User: A helix-borne methionine stands out in the site where a nanobody meets my target, an HPt domain-containing protein.

Target: MSPNPVSQFDSLSARDEESALESAGDDAALAAELFEALIMGLPAEIESLRACLGESDWPGLAEYAHQTRGATRYCGVPALDAAIEALERAARASDPLRCSEGLAQVEVQVKRLVEP

Starting nanobody: EVQLVESGGGLVQPGRSLTLSCAASGFTSMTYAMGWYRQAPGKQRELVAAIANERTKYADSVKGRFTISRDNAKNSIYLQMNSLRPEDTALYYCARFQFDPDEPPSIVWGQGTQVTVSS

How do they fit together?

Reply: Target M40 lies against the binder's A50, A52 and K57 in CDR2, while CDR3 reaches across two helices. Numbering is sequential, not an antibody scheme, and residues are the binder's unless marked as the target's. All structures and outcomes here are computed, not measured.

User: Would Y32->N + N53->D tighten or loosen the grip on the target?

Reply: Neither, the predictions suggest. Position 32 gives up only a glancing contact with target E45, and D53 rests on target A44 as asparagine does. The starting design remains the parent, the best so far.

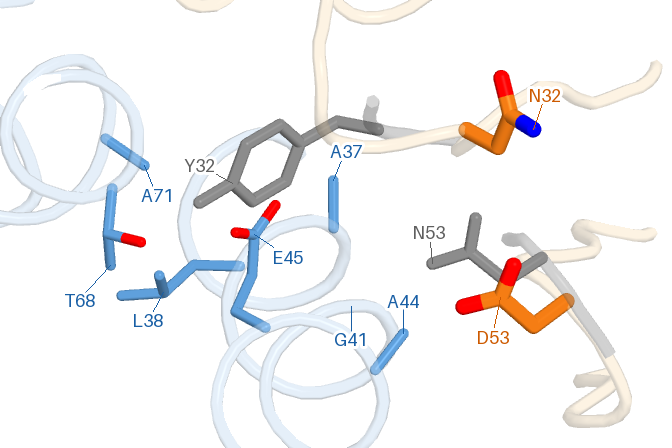
Y32->N + N53->D, with old side chains gray, new ones orange, and target residues, including A44 and E45, blue. Each close-up shows one of several predicted models, with close polar atoms joined by dashes; a bond that most other predictions lack is treated as absent in the text.

User: Is the F97->S + P104->M variant worse at binding than the parent?

Reply: Yes, it is predicted to be worse. In the parent, F97 covers target E33, L34 and A37, while P104 grazes target Y74. Losing the ring's hydrophobic cover may be the cost, but the variant has no reliable pose to inspect.

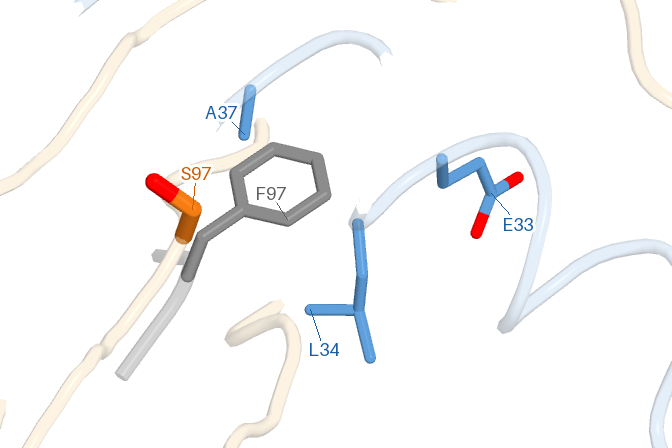
F97->S beside target E33, L34 and A37.

User: Does M30->R + N53->D raise, lower or preserve binding?

Reply: It raises predicted binding, and this variant becomes the parent. In CDR1, M30 has no steady partner, whereas R30 forms a salt bridge with target E45. Y32 also gains contact with target A37 and a hydrogen bond to the target's L38 backbone. Position 53 stays on target A44, so the new charge pair is the likelier cause.

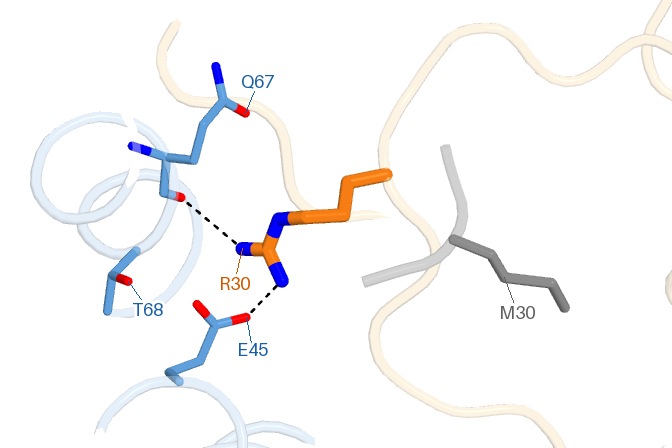
M30->R beside target E45, Q67 and T68.

User: True or false: D53->N + F97->W makes the nanobody a weaker binder.

Reply: True, it is modelled as weaker. The parent sets D53 on target A44 and F97 on target E33 and A37. Tryptophan may be too bulky there, though the variant cannot be placed with confidence.

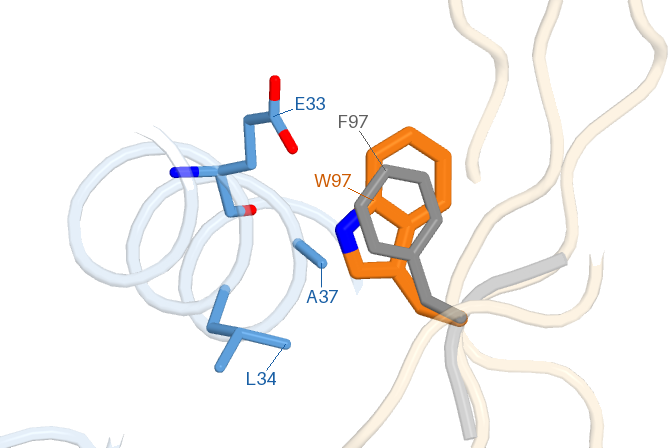
F97->W beside target E33, L34 and A37.

User: What consequence does Y32->N + F97->V have for binding?

Reply: Essentially none is predicted, so the parent stays. N32 drops tyrosine's contacts, including the hydrogen bond to target L38, and V97 keeps target A37 but not E33. New contacts from R30 to target Q67 and A33 to target A37 may compensate.

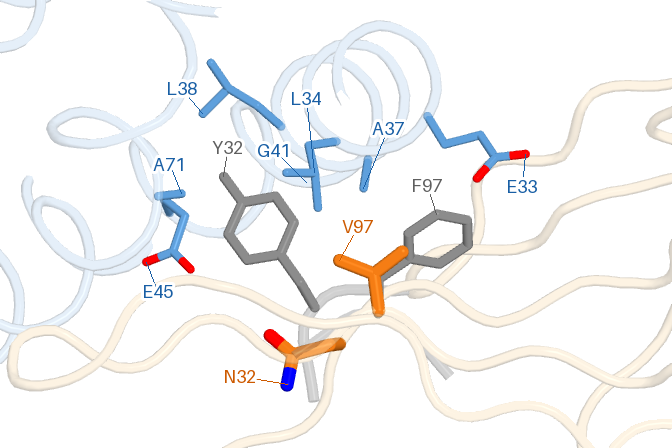
Y32->N + F97->V beside target E33, A37, L38 and E45.

User: Would P101->K + D102->S tighten or loosen the grip?

Reply: Loosen it greatly, by prediction. The parent's P101 nestles against target H66, Q67 and G70, with backbone hydrogen bonds to target R73 and Y74; D102 only skims that tyrosine. Proline's rigidity may shape this loop, but the variant's pose is uncertain.

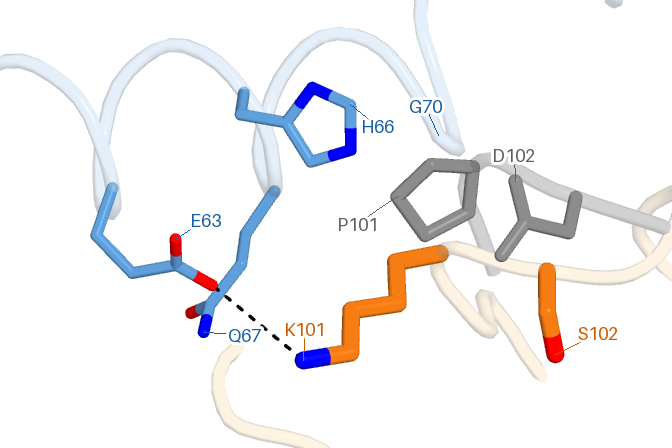
P101->K + D102->S beside target H66, Q67 and G70.

User: Is R30->N + I51->T worse than the parent?

Reply: Yes, its computed binding is worse. Short, neutral N30 loses the salt bridge to target E45. Position 51 merely brushes target M40 either way, which points to the missing charge.

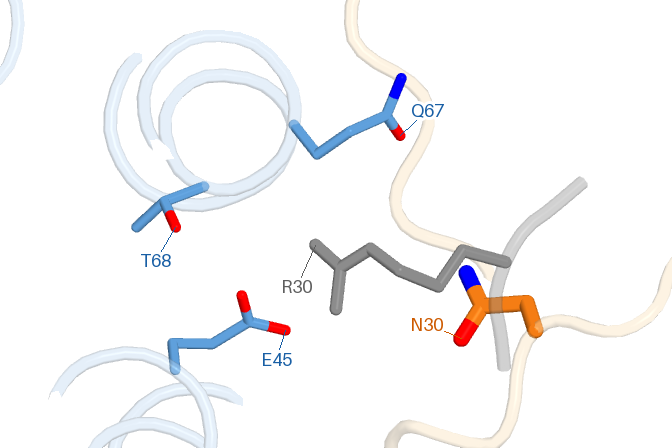
R30->N beside target E45, Q67 and T68.

User: Indicate whether A33->V + R55->V raises, lowers or preserves binding.

Reply: It raises predicted binding, and both mutations carry forward. V33 settles onto target A37, which alanine hardly reaches, and V55 adds target M40 to the existing contact with target P43. Both valines plausibly suit this nonpolar stretch. R30 gains target Y64 and T31 gains target E45, while Y32 leaves target A37 and L38.

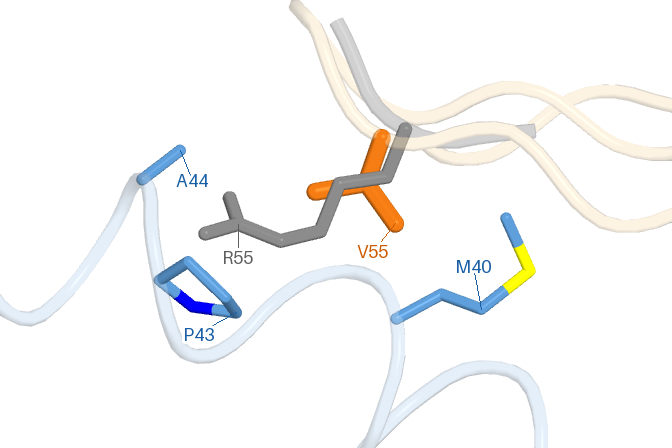
R55->V beside target M40, P43 and A44.

User: True or false: K57->S + P101->S weakens binding.

Reply: True, it is predicted to become far weaker. S57 keeps target M40 but loses the salt bridge to target E36. S101 hydrogen-bonds to target H66 but gives up target Q67 and G70. R30's bridge to target E45 also disappears, and gains elsewhere, including a bridge from R45 to target E33, apparently fall short.

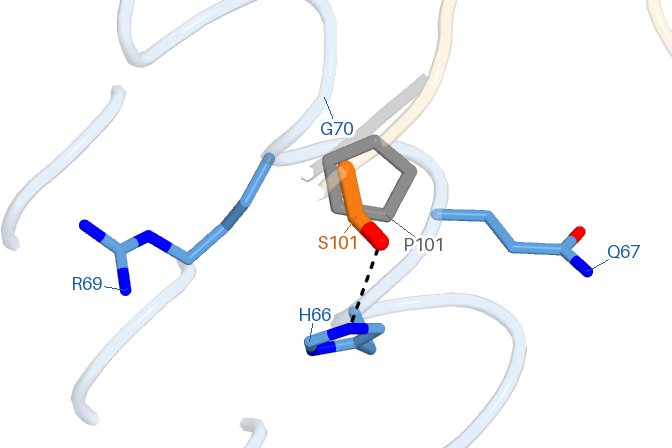
P101->S beside target H66, Q67 and G70.

User: What does K57->V + D100->L do to binding?

Reply: Modelled binding becomes weaker. Valine still touches target M40 but cannot pair with target E36, a likely cost, while position 100 stays marginal. Y37 also loses target E33, and P101 loses target G70.

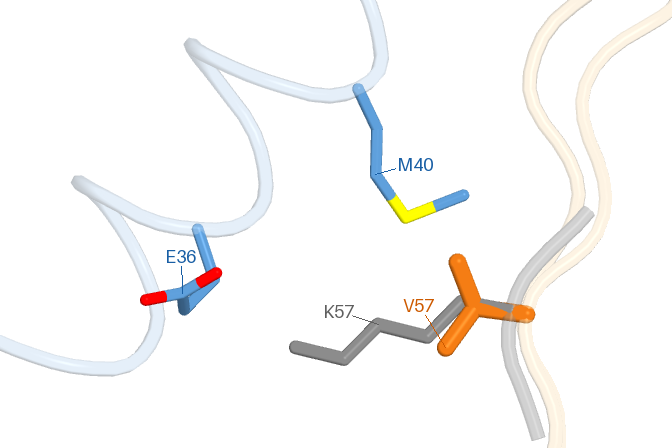
K57->V beside target E36 and M40.

User: Would R30->K + A50->W tighten or loosen the grip?

Reply: Loosen it sharply, in the prediction. K30 keeps target Y64 but, despite its charge, loses the bridge to target E45. W50 spreads beyond target M40 onto target E33, E36 and A37, possibly crowding the helix. Either mutation could be responsible.

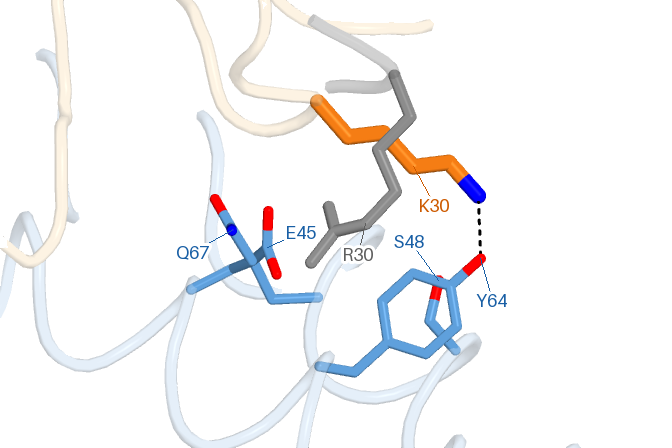
R30->K beside target E45, S48 and Y64.

User: Is V55->R + S106->K worse than the parent?

Reply: No, it is predicted to be about equivalent, and the parent stays. R55 keeps target P43 but loses target M40, and position 106, previously free, just grazes target L34. This hints that V33 matters more than V55 in their shared gain.

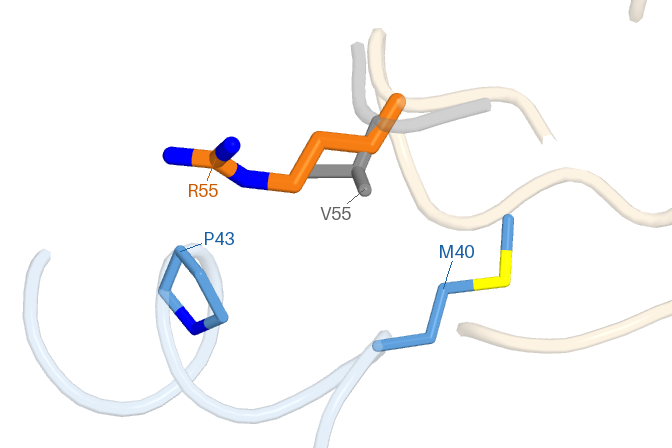
V55->R beside target M40 and P43.

User: Does D53->T + T56->A raise, lower or preserve binding?

Reply: It lowers computed binding. T53 scarcely reaches target A44, where aspartate sits closely, and A56 loses a faint touch on target M40. CDR2 may therefore fit less snugly.

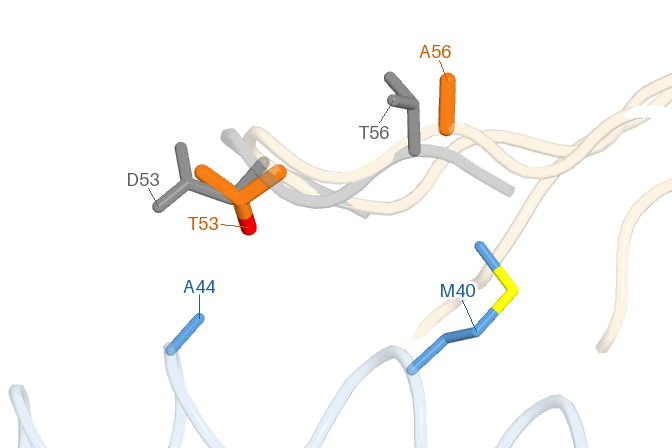
D53->T + T56->A beside target M40 and A44.

User: True or false: A52->G + V55->Y makes a weaker binder.

Reply: True, a much weaker one is expected. Glycine removes the methyl group resting on target M40, and Y55 retains that methionine but loses target P43. Lost packing, a floppier loop and tyrosine's bulk could all contribute.

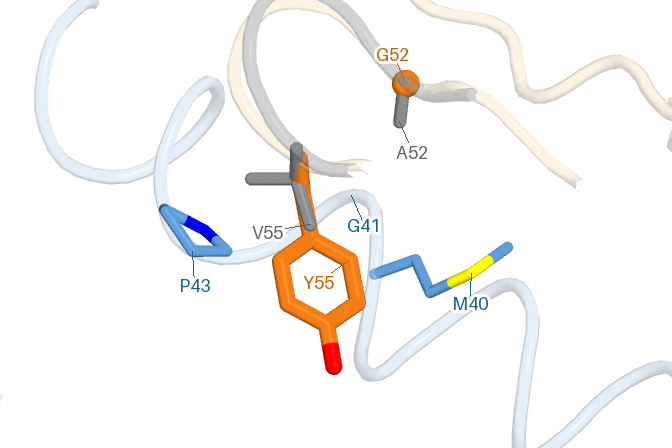
A52->G + V55->Y beside target M40, G41 and P43.

User: What consequence does I51->V + D100->N have?

Reply: Predicted binding is about unchanged, so neither is kept. Before and after, position 51 only skims target M40, and position 100 target G70 and Y74, leaving little for conservative swaps to disturb.

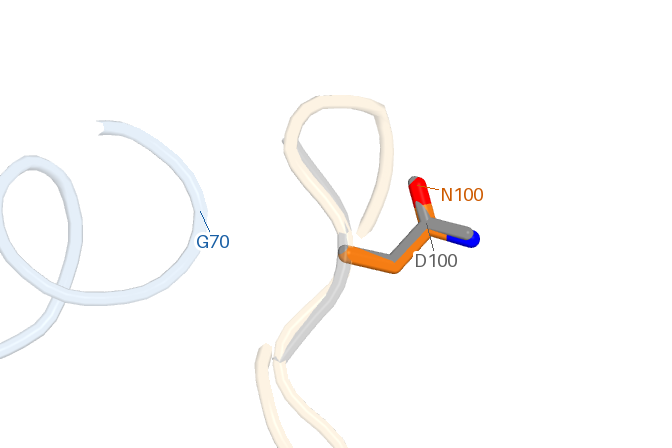
D100->N beside target G70.

User: Would R30->M + V55->R tighten or loosen the grip?

Reply: Loosen it, as modelled. M30 loses target E45 and Y64, and R55 loses target M40. Since R55 is tolerated alongside K106, the broken salt bridge is the likelier cause.

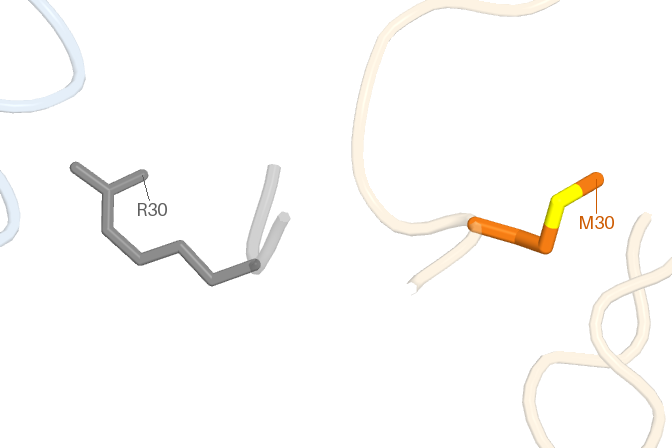
R30->M, with the old binder laid onto the new pose.

User: Is K57->F + I107->T worse than the parent?

Reply: Yes, far worse in predicted binding. F57 keeps target M40 but forfeits the bridge to target E36, and the smaller, polar T107 largely withdraws from target L30. T31 also loses target E45, and A52 loses target M40. Both charge pairing and packing seem to suffer.

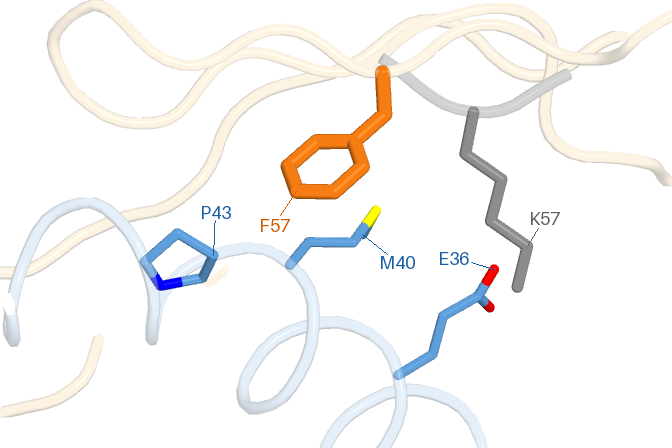
K57->F beside target E36, M40 and P43.

User: Does T31->P + Y32->N raise, lower or preserve binding?

Reply: It raises predicted binding, and both are kept. P31 adds target G41 and A71 to threonine's contact with target E45, and R30 now also lies against that glutamate. Position 32 has no steady contact before or after, so proline probably drives the gain, perhaps by filling space beside small residues and stiffening CDR1.

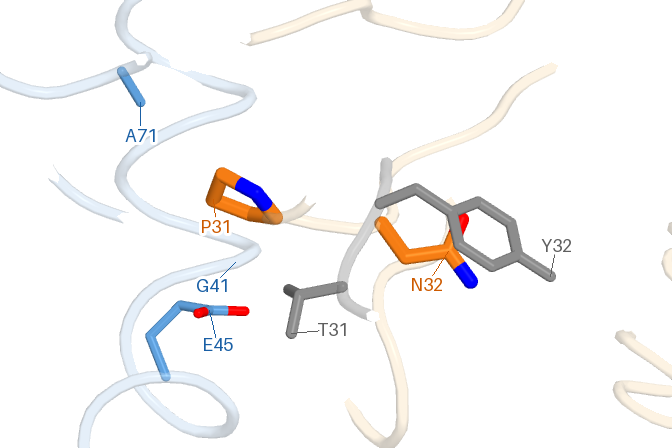
T31->P + Y32->N beside target G41, E45 and A71, with the old binder laid onto the new pose.

User: Which design is best overall, and what does this target want?

Reply: That last variant, predicted to bind far better than the start, with a confidently modelled interface. It carries M30->R + T31->P + Y32->N + A33->V + N53->D + R55->V.

Final sequence: EVQLVESGGGLVQPGRSLTLSCAASGFTSRPNVMGWYRQAPGKQRELVAAIADEVTKYADSVKGRFTISRDNAKNSIYLQMNSLRPEDTALYYCARFQFDPDEPPSIVWGQGTQVTVSS

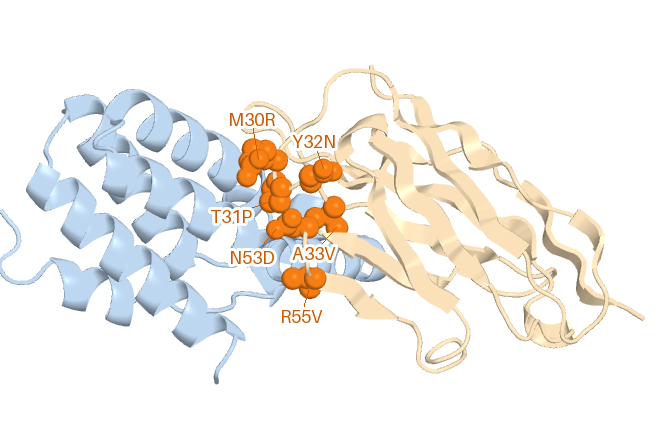
The final complex, target pale blue and binder pale orange, with side chains that differ from the start as orange spheres.

The predictions favor a nonpolar center flanked by two salt bridges, R30 to target E45 and K57 to target E36. Compact side chains suit the center: P31 at target G41 and A71, V33 at target A37, and A50 and A52 at target M40. D53 holds target A44, despite the like charge of target E47 nearby. In CDR3, they favor hydrophobic F97, F99, P105 and I107 around target L30, L34 and A37, with P101 against target H66 and G70.

Because mutations come in pairs, individual blame is inferred. Still, the predictions argue against breaking either bridge, even with lysine at 30, and against replacing P101 or placing tryptophan at 50, glycine at 52, or serine or tryptophan at 97.